# Mutating a nanobody against a Chloroflexota HAD family hydrolase

The target was a HAD family hydrolase from Chloroflexota.

Target sequence: MNSEHLKELKGILFDMDGVLLDSFFAWLGLVNQTASNFGYNPIPESVFRQAYGQSTQEDVQVFFPGQKVETIDAFYENHFFDHKEGIEIFKDTKEVFTKLESLNYQIAVVTNTANNLAKGILSYAELYPKILIGGDDVVNGKPEPDMLFLACERLSLTPSEVLMIGDSKFDKKAAEKAGIYFIGINGINSEKTINSLNELMALI

Starting nanobody, numbered sequentially along the chain: QVQLQESGGGLVQPGGSLRLSCAASGTDSISDYMGWYRQAPGKERELVASIIGEDFINYAESVEGRFTISRDNVKNTLYLQMNSLKPEDTAMYYCRDRLDGSWGQGTQVTVSS

Folding the sequences together gives this model.
Amino acid sequence: MNSEHLKELKGILFDMDGVLLDSFFAWLGLVNQTASNFGYNPIPESVFRQAYGQSTQEDVQVFFPGQKVETIDAFYENHFFDHKEGIEIFKDTKEVFTKLESLNYQIAVVTNTANNLAKGILSYAELYPKILIGGDDVVNGKPEPDMLFLACERLSLTPSEVLMIGDSKFDKKAAEKAGIYFIGINGINSEKTINSLNELMALI
Amino acid sequence: QVQLQESGGGLVQPGGSLRLSCAASGTDSISDYMGWYRQAPGKERELVASIIGEDFINYAESVEGRFTISRDNVKNTLYLQMNSLKPEDTAMYYCRDRLDGSWGQGTQVTVSS
């Protein structure tokens, strides 16, 4: 990423899980609670780590075959916070959001998590983005670019005017397909990476 | 860019067997998260089998016990062994990298006497 792109940057797209908060163990607990409740085999941590960040539709296909997406979404919404001890809210997330807004950057959150649950998770983290795109708001979730394009539309920005922050291969591939600059966080292999959201503030 | 190429389709009689292959190129290794899909004429594309890593495998109910998904990480290839084929299995079969969303071009399987 060069200084010419920084001059044109007007908006930032954030993934939620693994970027704004660490929810891995909360989700691992929830998918295993779901498996137990509906009579499926346990999902090992190593297996779930490959699927972490996928949509409910993909969870149904792989972990809960035969269930309806709506049934699993309802179970997720009703039981996610049974696992709140597995959520770690990053210390700098709220401050970075506030700082970006004060600098007139537009913010959207784009997540494969269903919209209503994502709103609840963000509220738990005391985050209230004006634009939230969930997995059920688009036909194809990440790694397809659909939700990134929808976010650009709602922000009235072009792909060249936004930056995507993500922690997964789903995020990286969606950004590539959308023609959106990608910064990886928490060890994702990408052209540019950061270790915390505060490091983003140094780049922009 | 991952490029996926299916092969091994063809015409087979009911009760027969076929082995589909999906070769991945444009990458150092095939994704840990892969799937086989099929699309019969006039129907939507459906997941047939998926694999995460070496041994977390899921099958559609209609093929369970008859089809086997596997991978060869040395050859960078995903396989679908299809036994006891039925006319209902007639479809275009696609390989998909489920991490990046890439699709192969497909290979036709036709089960007919």

All the structures and binding outcomes here came from computation, and none was measured.

## Y33W+L99Q+G101I

Our first mutant, Y33W+L99Q+G101I, scored below the starting nanobody. It enlarged an aromatic ring in CDR1 and, in CDR3, made one residue polar and replaced a flexible glycine with a branched side chain. Neither protein could be placed reliably on the target, so we had no contacts to explain the result.

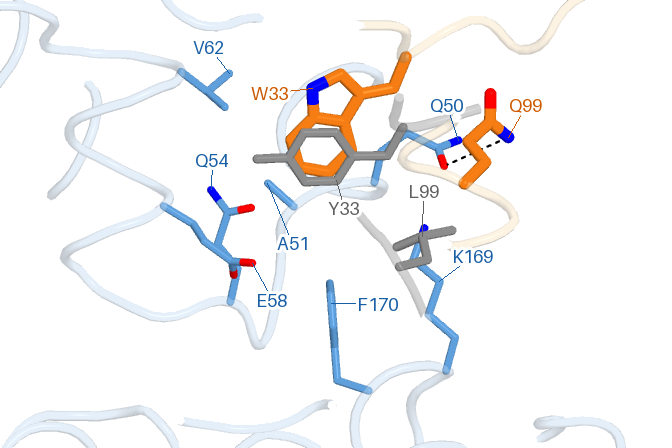
Y33W+L99Q with target Gln50, Gln54, Lys169 and Phe170, showing old side chains in gray, new ones in orange and target residues in blue. Here and below, any dashes link polar atoms that lie close in one sampled model; the text goes by what most predictions agree on, which may be fewer bonds.

## R98I

Next came R98I, which was predicted to bind worse than the parent sequence, still our starting design. Isoleucine removed a positive charge and hydrogen-bond donors from CDR3. Perhaps those mattered, but the binding geometry remained uncertain.

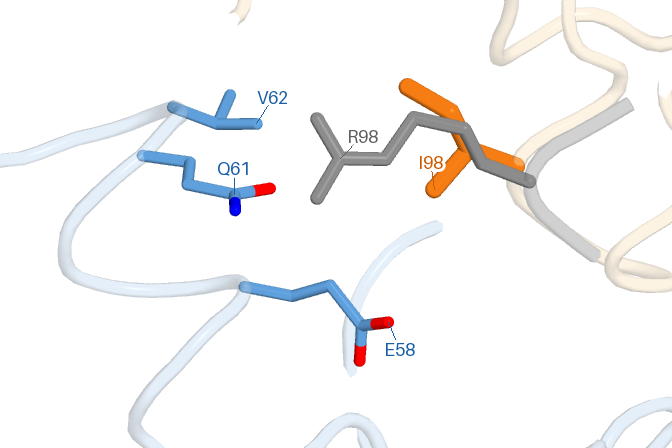
R98I with target Glu58, Gln61 and Val62.

## I52L

With I52L, in CDR2, predicted affinity decreased. The mutation only moved the branch point of a hydrophobic side chain, and without a dependable model of the complex we could not say why that hurt.

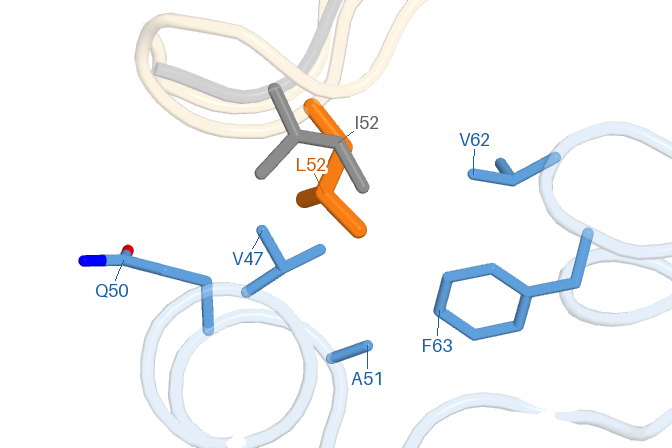
I52L with target Val47, Gln50 and Phe63.

## D32E+F56W+D100A

D32E+F56W+D100A was computed to be unfavorable. It lengthened an acid in CDR1, enlarged a ring in CDR2 and removed an acid from CDR3. No clear binding mode emerged, and the three effects could not be separated.

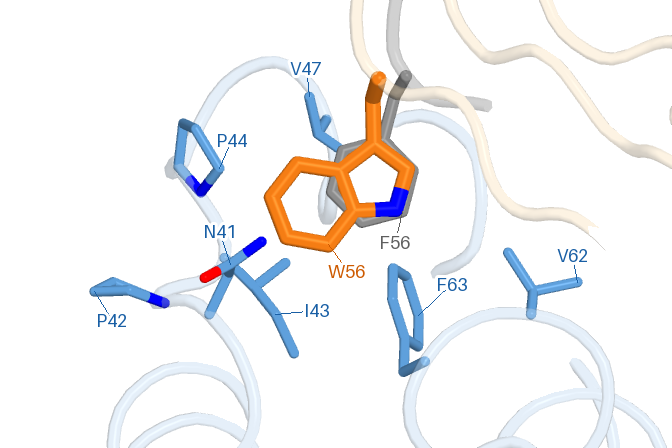
F56W with target Pro44, Val47 and Phe63.

## Y33S+R96Q+D100Y

The mutant Y33S+R96Q+D100Y also scored below the parent sequence. CDR1 lost a ring, while CDR3 lost two charges and gained a ring. Its position on the target was unresolved, leaving the cause open.

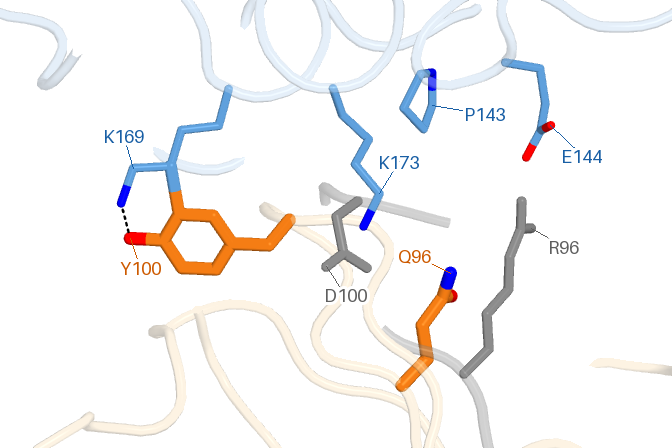
D100Y+R96Q with target Glu144, Lys169 and Lys173.

## S29F+Y33L+F56L

For S29F+Y33L+F56L, the prediction was weaker binding. Here CDR1 gained a phenylalanine, and aromatic residues in CDR1 and CDR2 became leucines. We again had no trustworthy contacts to interpret, and the starting sequence stayed.

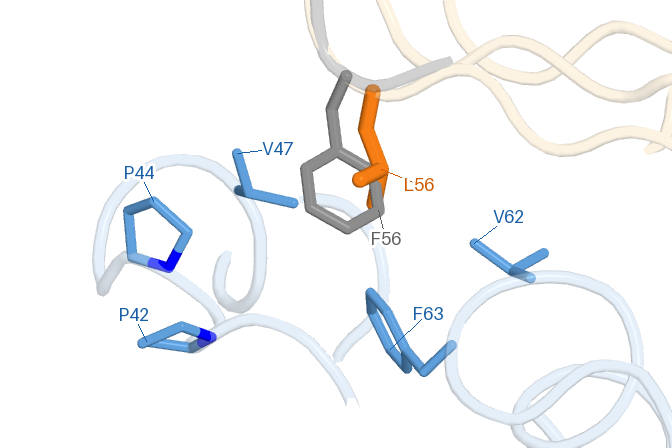
F56L with target Pro44, Val47 and Phe63.

## D32L

D32L was predicted to bind better and became the parent sequence. Now the nanobody settled into a well-defined position, with Leu32 of CDR1 resting against target Gln50. Leucine may have suited this spot because it could cover the glutamine's side chain without the cost of pulling a charge out of water.

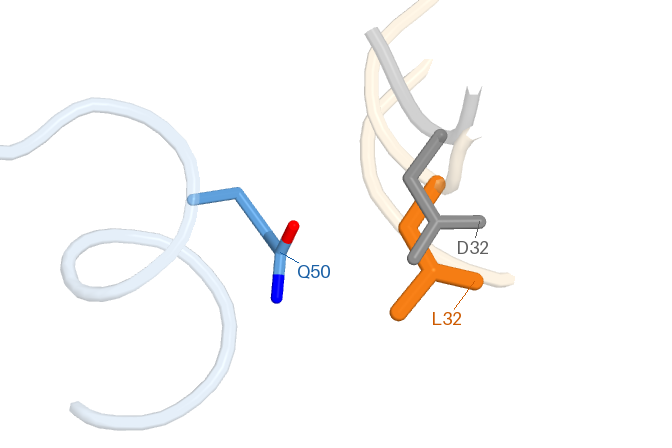
D32L with target Gln50.

## Y33R+S50A+S102T

Y33R+S50A+S102T scored far below the new parent sequence. The binder's Tyr33 had lain against target Gln50, Ala51, Gln54 and Val62, with a hydrogen bond to Gln54. Its Ser50, in CDR2, and Ser102, in CDR3, had only grazed target Val62 and Lys173, respectively. The mutant had no reliable placement. A charged arginine in that partly hydrophobic site was a plausible cause, though it was not tested alone.

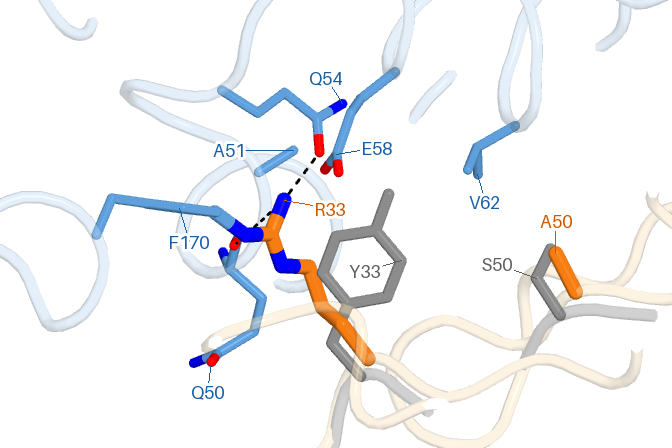
Y33R+S50A with target Gln50, Ala51, Gln54 and Val62.

## G101N

When G101N was added to the D32L parent sequence, predicted affinity decreased. Gly101 in CDR3 had just brushed target Pro143, Glu144 and Lys177, and with asparagine the complex became uncertain. This version of the loop may have lacked room for the side chain.

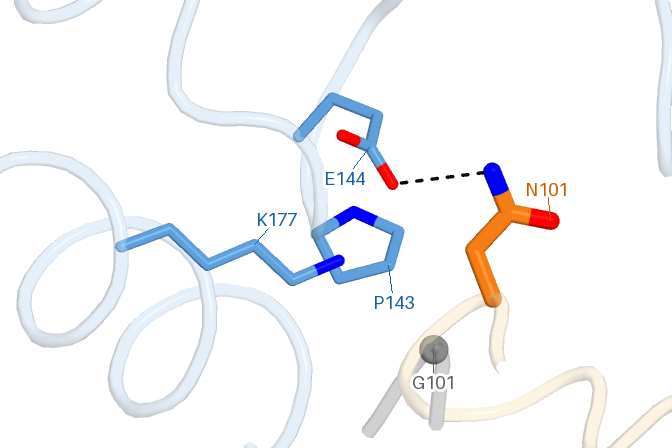
G101N with target Pro143, Glu144 and Lys177.

## F56V+N58S+S102F

F56V+N58S+S102F was computed to be strongly unfavorable. In CDR2, Phe56 had covered a hydrophobic patch formed by target Pro44, Val47 and Phe63, and Asn58 had hydrogen-bonded to the backbone of target Gln61. The mutant shortened both, added bulk at position 102 near target Lys173, and lost its defined binding mode. Valine probably covered the patch poorly, but any of the three could have contributed.

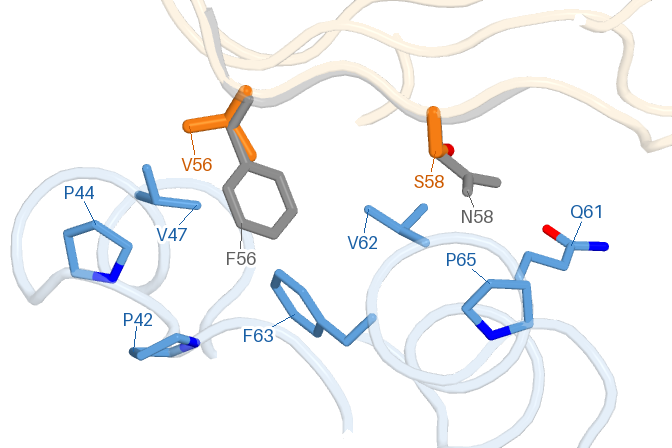
F56V+N58S, laid onto the earlier design's pose, with target Pro44, Val47, Gln61 and Phe63.

## Y33L+N58T+L99V

With Y33L+N58T+L99V, predicted affinity increased greatly, and we carried all three mutations forward. Leu33 kept the tyrosine's contact with target Gln50, gave up the others and reached Phe170. Thr58 hydrogen-bonded to the backbone of target Val62 instead of Gln61, and also packed against Val62 and Pro65, as suits a side chain with both a hydroxyl and a methyl group. Val99 kept the leucine's contact with target Lys169 but let go of Phe170.

The changes spread through CDR3. The binder's Arg98 switched its hydrogen bond from target Gln61 to Gln54, Arg96 lost a salt bridge to Glu144, and the Asp100 backbone gained a hydrogen bond to Lys177. The benefit may have come from this wider repacking, and no single mutation could take the credit.

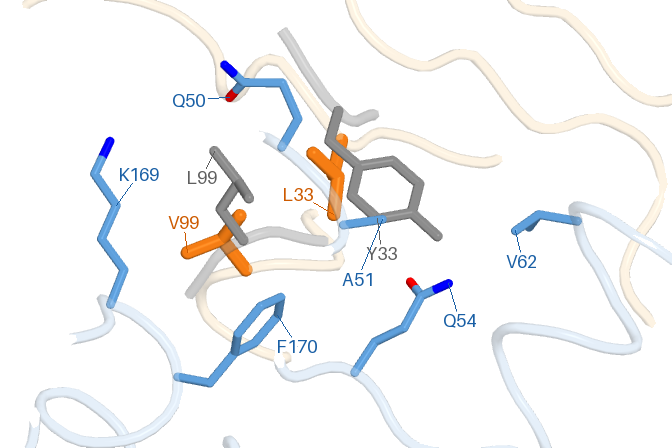
Y33L+L99V with target Gln50, Gln54, Lys169 and Phe170.

## D100Y

On this background, D100Y was predicted to bind far worse. Tyrosine still touched target Lys173, but the aspartate's salt bridge to that lysine was gone, as was the backbone hydrogen bond to Lys177. Packing alone apparently could not replace an acid beside these positive residues.

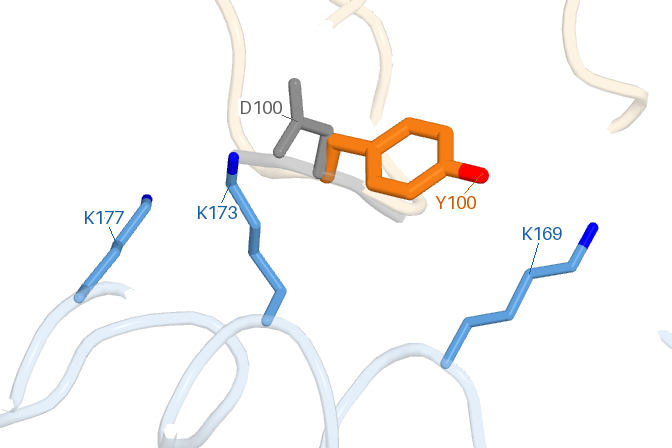
D100Y with target Lys169, Lys173 and Lys177.

## F56L

F56L, this time alone, scored far below the parent sequence. Phe56 had rested on target Pro44, Val47 and Phe63, whereas the leucine mutant could not be positioned with confidence. So being hydrophobic was not enough. The patch seemed to suit a flat ring of phenylalanine's size, consistent with the earlier mutants carrying valine, leucine or tryptophan here, although those had other mutations too.

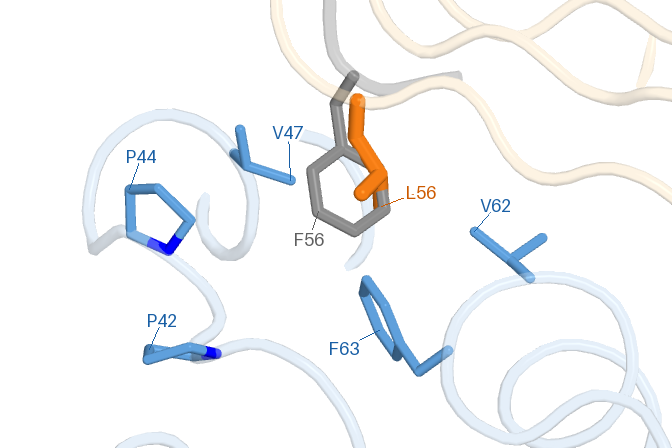
F56L with target Pro44, Val47 and Phe63.

## L32D+T58N+V99L

L32D+T58N+V99L, which restored three starting residues, was computed to be unfavorable. Asp32 still touched target Gln50. Asn58 kept the hydrogen bond to the Val62 backbone but lost threonine's packing against Val62 and Pro65. Leu99 regained target Phe170 alongside Lys169, and the binder's Ser50 and Arg98 picked up contacts with Val62. Those additions did not compensate, perhaps because of the lost threonine packing or the returning charge at position 32.

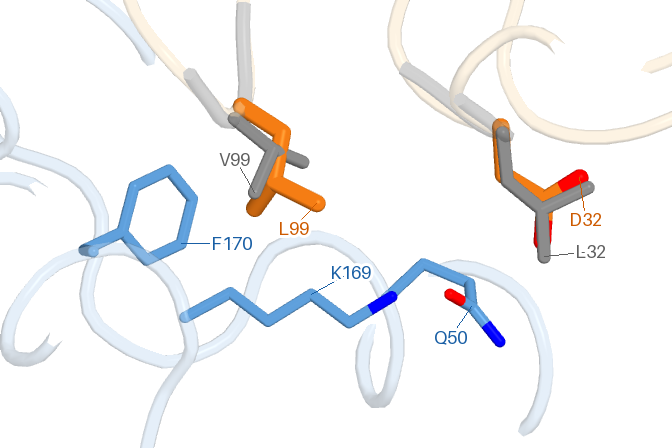
V99L+L32D with target Gln50, Lys169 and Phe170.

## G101N

G101N, now added to D32L+Y33L+N58T+L99V, scored above that parent sequence and was kept. Where glycine had made only glancing contacts, Asn101 lay against target Glu144 and hydrogen-bonded to it. The binder's framework Tyr37 also gained a hydrogen bond to target Gln61, and Arg98 packed against Val62.

Why did the same mutation give the opposite result? In between, the interface had rearranged and Arg96 had released target Glu144, which may have left that acid available to the asparagine's amide.

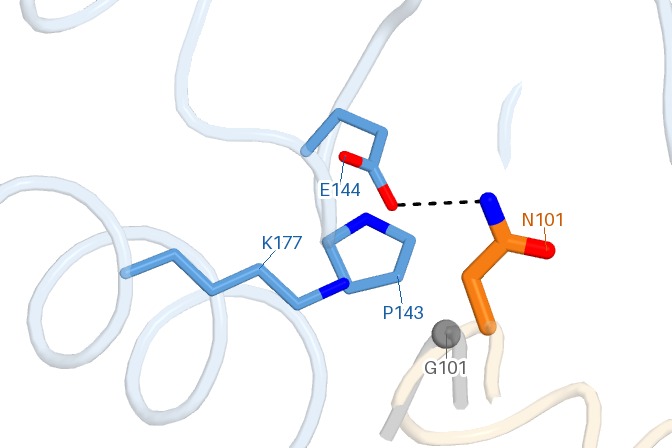
G101N with target Pro143, Glu144 and Lys177.

## S29D

S29D left predicted affinity essentially unchanged, so the parent sequence stayed. Neither serine nor aspartate at this CDR1 position made lasting contact with the target, which probably explained the indifference.

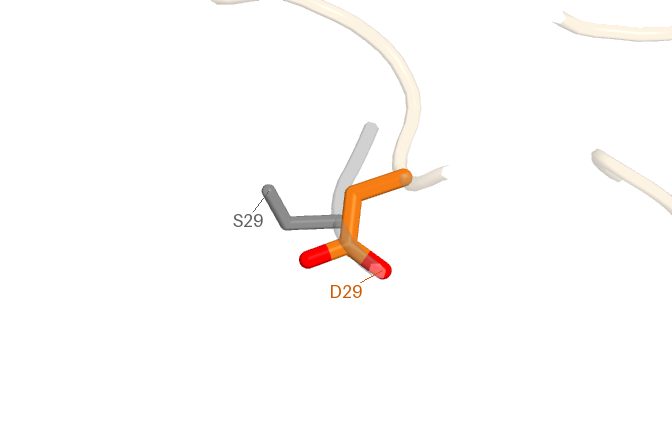
S29D, with no target residue close enough to be drawn.

## What the predictions favored

The best design was D32L+Y33L+N58T+L99V+G101N. It was predicted to bind far better than the start, with a confidently modelled interface.

Final sequence: QVQLQESGGGLVQPGGSLRLSCAASGTDSISLLMGWYRQAPGKERELVASIIGEDFITYAESVEGRFTISRDNVKNTLYLQMNSLKPEDTAMYYCRDRVDNSWGQGTQVTVSS

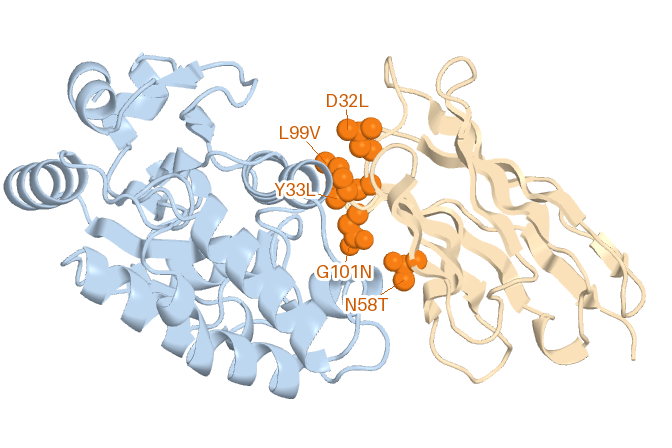
The whole final complex, with the target in pale blue, the binder in pale orange and side chains that differ from the start as orange spheres.

So what did this target want? In CDR2, the predictions favored phenylalanine at binder position 56, covering target Ile43, Pro44, Val47 and Phe63, with Ile52 beside it on Val47, Gln50 and Phe63. Threonine at 58 supplied both packing and a hydrogen bond at target Val62. In CDR1, the favored design had leucines at 32 and 33 against target Gln50, the latter also reaching Phe170.

CDR3 was mostly polar. Arg96 and Arg98 formed salt bridges to target Glu58, and Arg98 also hydrogen-bonded to Gln54. Val99 rested on target Lys169. Position 100 favored aspartate beside target Lys173 and Lys177, although its salt bridge was not seen in the final model. Asparagine at 101 met target Glu144, but helped only after the interface had rearranged. From the framework, Tyr37 and Leu47 engaged target Gln61.

The predictions argued most strongly against shrinking Phe56 or exchanging Asp100 for tyrosine. They also discouraged a charge at position 32 and, on the starting sequence, replacing Arg98 with isoleucine or Ile52 with leucine.